# Mutating a nanobody against a BMC domain protein

The binder covered a surface formed by a helix, a neighbouring strand and the charged C-terminal stretch of its target, a BMC domain-containing protein from Bacillota. All structures and binding outcomes here were predicted by a model rather than measured.

Target sequence: MKGTALGLIETVGLTAAVTALDAACKTADVTLVGYEKVIGAGKAVSVAIQVVGEVAAVQAAVNAGAAAGGRVGKVLAARVIPRPHEEVDQLIKKFEKNLKKEEKKEE

Starting nanobody: EVQLVESGGGLVQAGGSLRLFCAASGFTVSDRLMAWLRQAPGKRREWVALIFSDGDTAYADSVKDRFTISRDNAKNTVSLQMNSLKPEDTAIYFCARDKFSPNSLWGQGTQVTVSS

Co-folded model of the target and the binder:
């Protein structure tokens, strides 16, 4: 995937994160590859979503996602990493593995 | 064969409740991001509720505190409990796997109509 960039949006709470993610995906051709959350003391949860796509698409998606997330909650960070595809591919593989191989499941 | 089949839609009066079911085959619902989305006439499809593989849930502001997404791993189903229904909730409701991915899987949808 040449020209692949990684976009990150970090919010307070999962609702703001999904709102940002939905806006990002509606704005540009990007794909969710993972999310990370901190289940912390009290009720505050920090959530970082990760999306991938072409650099221009990711820039547009992160801008729109951060704006939408900010309307419903607090956006802590929004970043675009336009790195060479090898580094992004390794991150994507790691995130995709985490998405598919989740916590122990009942079978 | 991998598929999703929604059921439980129907006509309900405003203020009423309805429970939608999504039966999955060919994969395990607890391994995937599962979602309910809806599409009202003349509008774009919008997300309603999500449940992540680790069990975390998220809801659109328009349905927060009224709708509850859950899953039954023994029956391999995802459900959406809808309370305090409003006419604005009238839509075709879709179950989806891996929303936000090119490999997303969607059901055919189930109609929910809320009369005033």
């Amino acid at each position: 995937m040449k020209g692949t960039a990684l976009g990150l949006i970090e919010t307070v709470g999962l609702t703001a994160a999904v709102t940002a993610l939905d806006a990002a995906c509606k704005t540009a051709d990007v794909t969710l590859v993972g999310y990370e959350k901190v289940i912390g003391a009290g009720k505050a949860v920090s959530v970082a979503i990760q999306v991938v796509g072409e650099v221009a698409a990711v820039q547009a998606a992160v801008n729109a996602g951060a704006a939408a997330g900010g309307r419903v909650g607090k956006v802590l960070a929004a970043r675009v990493i336009p790195r060479p595809h090898e580094e992004v591919d390794q991150l994507i593989k790691k995130f995709e593995k985490n998405l598919k191989k989740e916590e122990k499941k009942e079978e | 064969e991998v598929q999703l089949v929604e059921s439980g839609g129907g006509l309900v009066q405003a203020g009423g409740s309805l429970r939608l079911f999504c039966a999955a085959s060919g994969f395990t619902v607890s391994d995937r991001l599962m979602a309910w989305l809806r599409q009202a006439p003349g509008k774009r499809r919008e997300w309603v509720a999500l449940i992540f593989s680790d069990g975390d849930t998220a809801y659109a502001d328009s349905v927060k505190d009224r709708f509850t997404i859950s899953r039954d791993n023994a029956k391999n189903t995802v459900s959406l409990q809808m309370n305090s229904l409003k006419p604005e909730d009238t839509a075709i409701y879709f179950c989806a796997r891996d929303k936000f991915s090119p490999n997303s899987l969607w059901g055919q949808g189930t109609q929910v109509t809320v009369s005033s």

Residues are numbered sequentially along each chain, without an antibody numbering scheme. Each mutant was made from, and compared with, the best design so far.

## D31S + F100Y

With D31S in CDR1 and F100Y in CDR3, predicted affinity was higher. F100 had rested against the target's L21, D22, C25 and L32, with its backbone hydrogen-bonded to L32. Tyrosine kept most of this and added a hydrogen bond to D22, suggesting that a hydroxyl suits this partly polar site. Binder position 31 only grazed the target before and after, but neither mutation was tested alone. Both were carried forward.

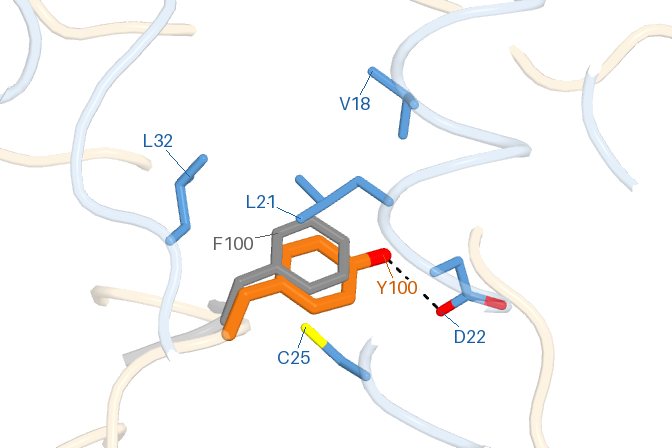
F100Y with target V18, L21, D22, C25 and L32, showing the old side chain in gray, the new one in orange and the target in blue. The close-ups each come from a single predicted structure, whose polar contacts are dashed; the discussion ignores those that don't recur across predictions.

## D56S + Y59F

The CDR2 pair D56S + Y59F left predicted affinity about the same and was not kept. Serine gave up aspartate's salt bridge to target K37, but hydrogen-bonded to both K37 and Y35, which may have compensated. Binder position 59 still held target T15 through a backbone hydrogen bond.

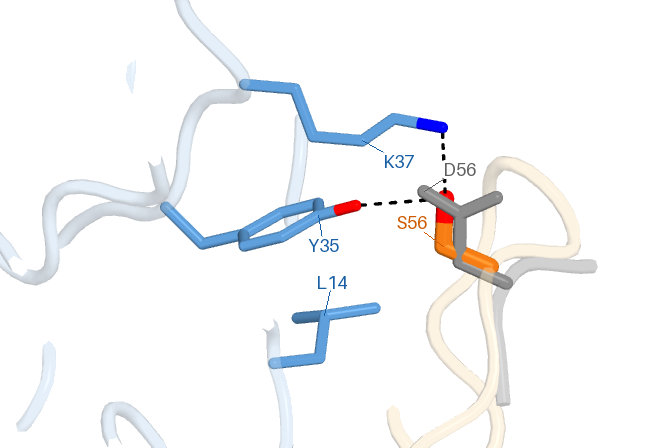
D56S with target L14, Y35 and K37.

## T28N

T28N in CDR1 had no clear predicted effect and was dropped. A backbone hydrogen bond to target E103 gave way to simple contact with the same residue.

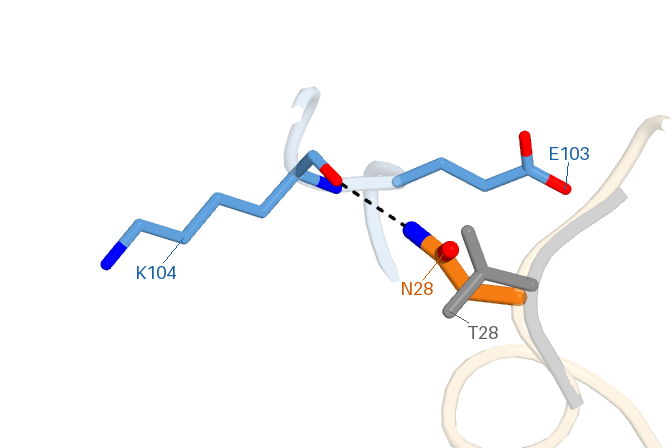
T28N with target E103 and K104.

## S31Y + Y59P

By the model, S31Y + Y59P was about as likely to bind as the best design so far, and it was set aside. The larger Y31 reached target E102, and binder R32 gained a salt bridge to E103. Even proline preserved the backbone bond from position 59 to target T15.

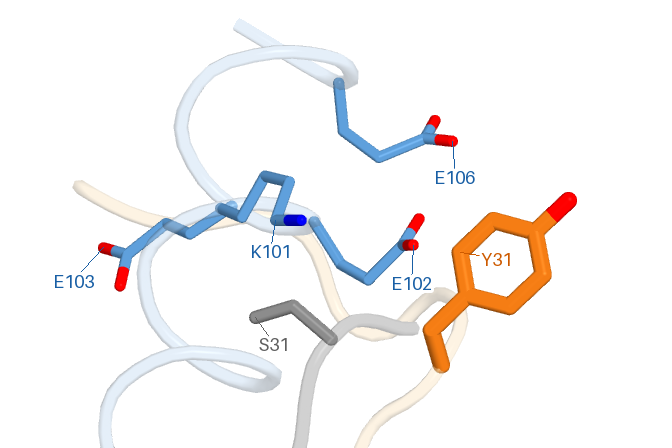
S31Y with target K101, E102, E103 and E106.

## R32Q + P102T

Predicted affinity was much lower for R32Q in CDR1 with P102T in CDR3, so both were discarded. Glutamine lost arginine's contact with target K100, while threonine stayed against target T31 and added a hydrogen bond to E96. Binder D56 also lost its hydrogen bond to Y35. These mixed changes did not readily explain so large a drop.

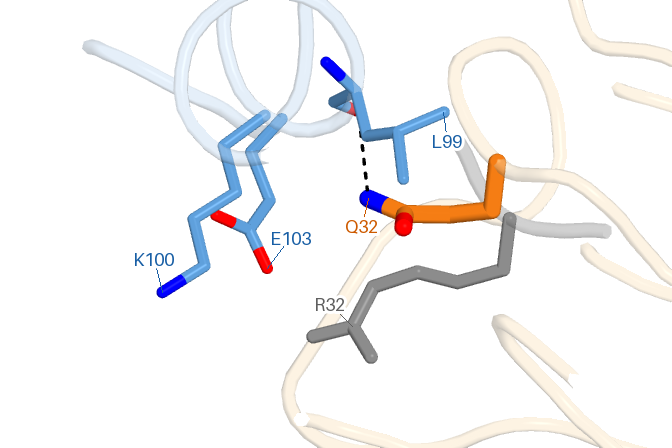
R32Q with target L99, K100 and E103.

## D54Q

D54Q in CDR2 made the nanobody more likely to bind, by the model, and was carried forward. Aspartate had hydrogen-bonded to target Y35. Glutamine instead lay against that residue, and binder D56 settled against it too. A longer, neutral side chain may fit the aromatic surface better while avoiding a second negative charge near D56.

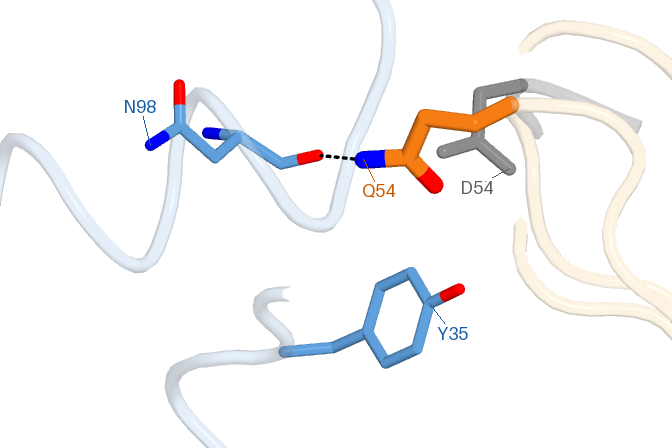
D54Q with target Y35 and N98.

## L50Y

The predicted effect of L50Y in CDR2 was strongly negative, and leucine stayed. Both side chains touched V18 on the target helix, but with tyrosine, binder Q54 and D56 no longer sat against Y35, and D56 lost close contact with K37. The bulkier ring probably held the loop away from the strand.

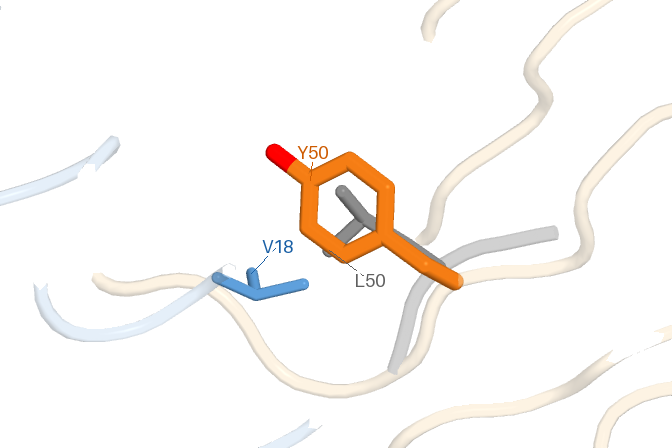
L50Y with target V18.

## R32K + F52A

Combining R32K with F52A in CDR2 gave far lower predicted affinity, and the pair was rejected. F52 had spanned target L14, V18 and Y35, whereas alanine reached only Y35. The binder shifted, and its Q54 and D56 lost their hold on Y35, although K32 formed a salt bridge with target E103. Removing the ring between helix and strand was a plausible cause, but it was not isolated.

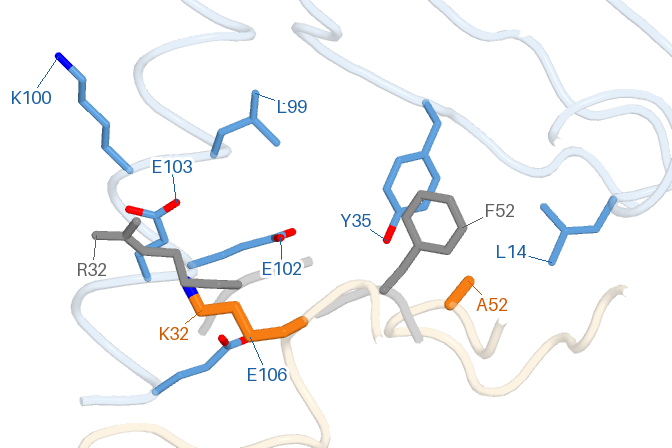
R32K and F52A with target residues including L14, Y35, K100 and E103.

## D56N

The D56N mutant was much less likely to bind, by the model, and was not kept. Asparagine retained the hydrogen bond to target Y35 but lost the salt bridge to K37 and the packing around it, and the binder moved. Serine had been tolerated earlier, but it had bonded to K37, and binder D54 was still present then. Some polar link to K37 therefore seemed important.

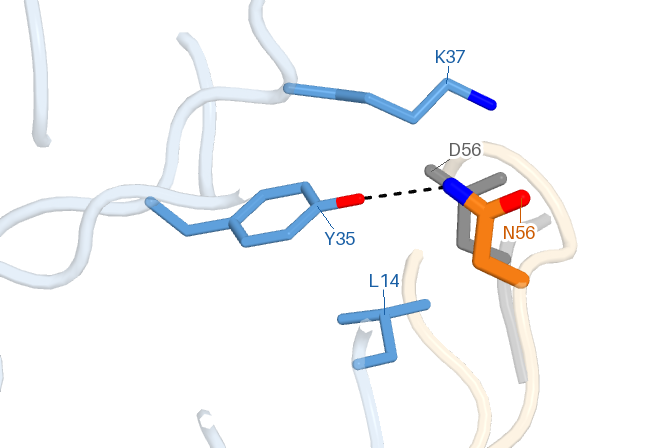
D56N with target L14, Y35 and K37.

## S101R + S104A

For S101R + S104A in CDR3, the predicted effect was positive, and both were carried forward. S101 had only brushed target T31. Arginine lay along T31, hydrogen-bonded to the L32 backbone and formed a salt bridge with E96, despite approaching the target's positive K100. Binder position 104 made no lasting contact in either form, so the contacts pointed to arginine, though it was not tested alone.

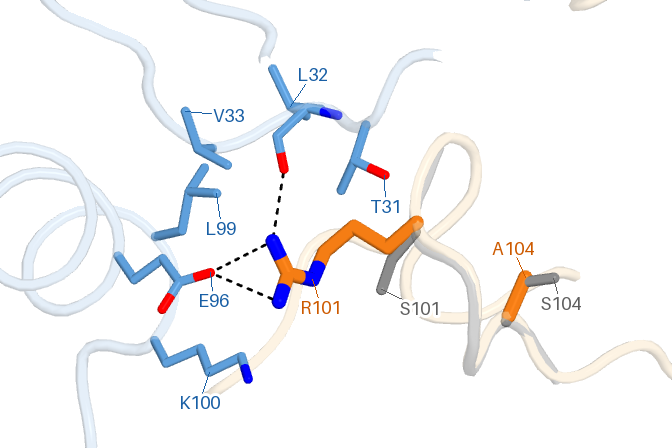
S101R and S104A with target residues including T31, L32, E96 and K100.

## R32H

R32H left predicted affinity essentially unchanged and was not adopted. Arginine had leaned on target K100, while histidine found no stable partner. That contact between two positive residues apparently contributed little.

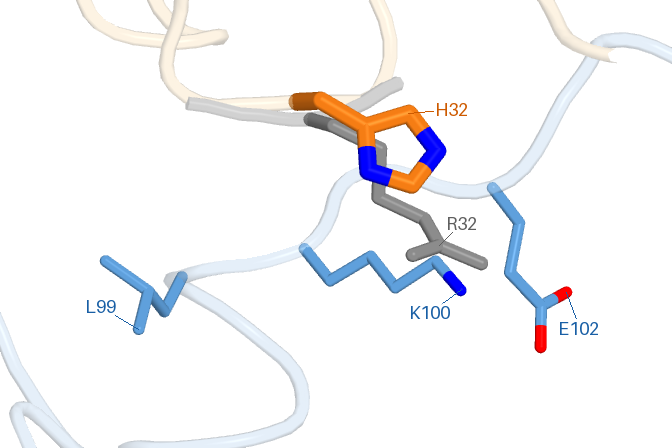
R32H with target L99, K100 and E102.

## L33F + D56Y

L33F in CDR1 together with D56Y had a large negative predicted effect, and neither was kept. F33 made fuller contact with target L32. Y56 still touched K37 but lost the salt bridge and the hydrogen bond to Y35, while binder S53 and Q54 lost their bonds to the target backbone at L99 and N98. This fitted the need for a polar link to K37, although the added bulk at position 33 could also have been responsible.

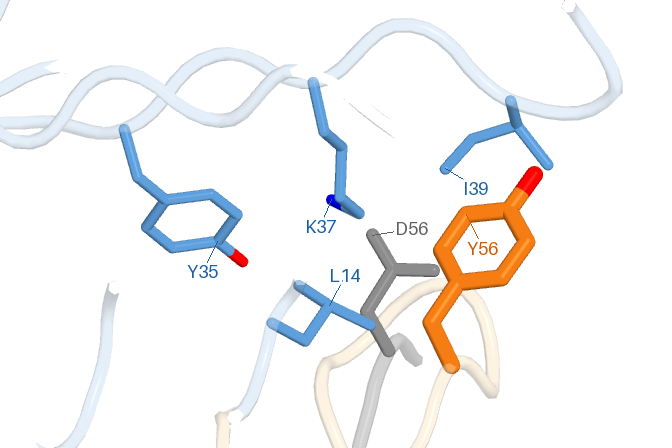
D56Y with target L14, Y35, K37 and I39.

## R32H + N103D

Pairing R32H with N103D in CDR3 made no real difference to predicted affinity, and the mutant was dropped. Histidine made only glancing contact with target K100, which now formed salt bridges with binder D103 and D98. Charge pairs on a flexible, probably exposed lysine may offer little over its contacts with water.

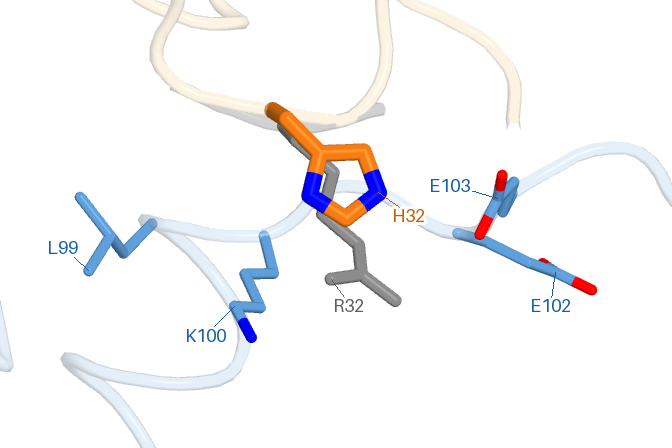
R32H with target L99, K100, E102 and E103.

## R32H + T57I

The predicted effect of R32H with T57I in CDR2 was neutral, so the best design so far stood. Histidine again loosened the contact with target K100. Isoleucine, like threonine, only skimmed target L14, so its extra hydrophobic surface apparently went unused.

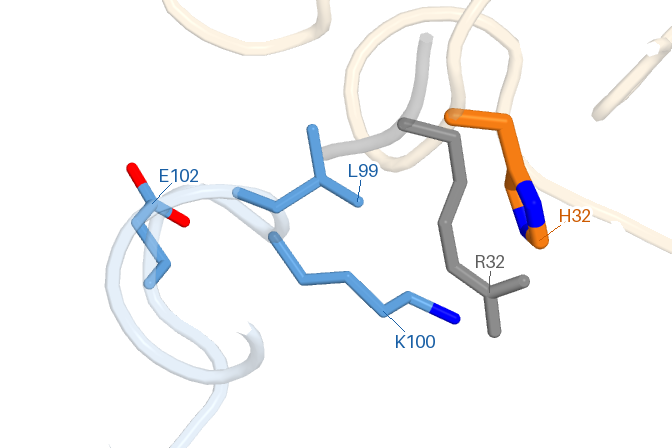
R32H with target L99, K100 and E102.

## S53V

With S53V in CDR2, the nanobody was no more or less likely to bind, by the model, and serine was retained. Serine's hydrogen bond to the target's L99 backbone was replaced by packing along N98 to K101 and a bond between the backbones at N98. Binder Q54 lost its own bond to N98, so gains and losses may have cancelled.

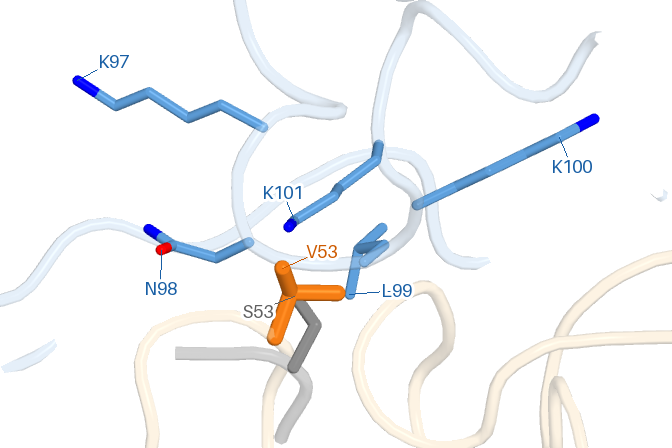
S53V with target K97, N98, L99, K100 and K101.

## R32H + P102R

Predicted affinity held roughly level for R32H + P102R, which was not kept. Histidine had no persistent contact, R102 touched target T31 more lightly than proline had, and binder R101 traded contact with T31 for L99. Neither R32 nor P102 thus appeared essential, leaving the earlier R32Q + P102T result unexplained.

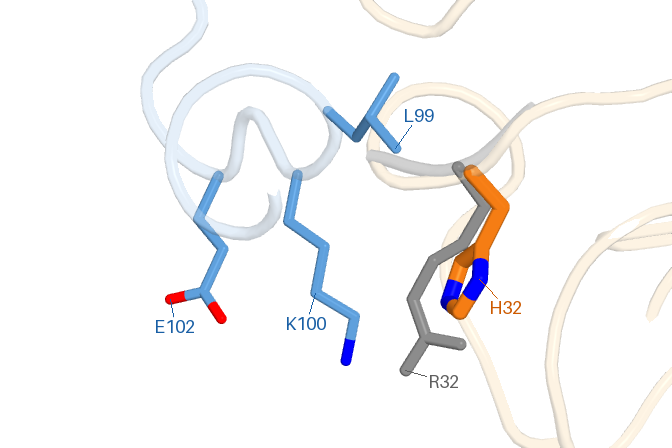
R32H with target L99, K100 and E102.

## Y59R + Y100K

Y59R + Y100K was far less likely to bind, by the model, and was rejected. The binder could not be placed reliably, so no new contacts could be read. Y100 had covered target L21, D22, C25 and L32, and a flexible, charged lysine would probably fill that site poorly. Position 59 had tolerated phenylalanine and proline, but arginine there could not be ruled out as a cause.

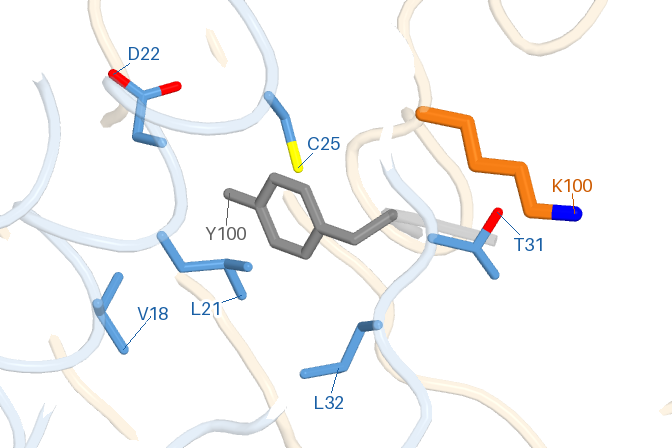
Y100K with target V18, L21, D22, C25, T31 and L32.

## The final design

The best design overall carried D31S + D54Q + F100Y + S101R + S104A. It was far more likely to bind than the starting nanobody, by the model, and its interface was predicted with confidence.

Final sequence: EVQLVESGGGLVQAGGSLRLFCAASGFTVSSRLMAWLRQAPGKRREWVALIFSQGDTAYADSVKDRFTISRDNAKNTVSLQMNSLKPEDTAIYFCARDKYRPNALWGQGTQVTVSS

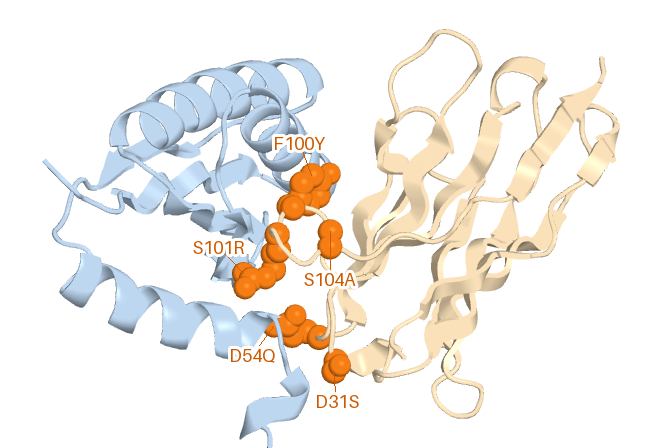
The final complex, with the target in pale blue, the binder in pale orange and the side chains that differ from the start as orange spheres.

## What this target wants from a binder

In CDR3, the predictions favored an aromatic residue at position 100, with tyrosine covering target L21, C25 and L32 while bonding to D22. Beside it, they favored a long, positive side chain at 101 that reached target E96 and the L32 backbone.

Against target V18, the favored designs kept framework W47, a compact leucine at 50 and a ring at 52 that extended to target Y35. Along the strand, they paired neutral glutamine at 54, against Y35, with aspartate at 56, bonded to Y35 and K37.

The predictions argued against tyrosine at binder position 50 and asparagine at 56. Less certainly, because the mutations came in pairs, they also disfavored F52A, Y100K, L33F + D56Y and R32Q + P102T. Extra contacts with the target's charged tail, from K100 onward, brought no clear predicted gain.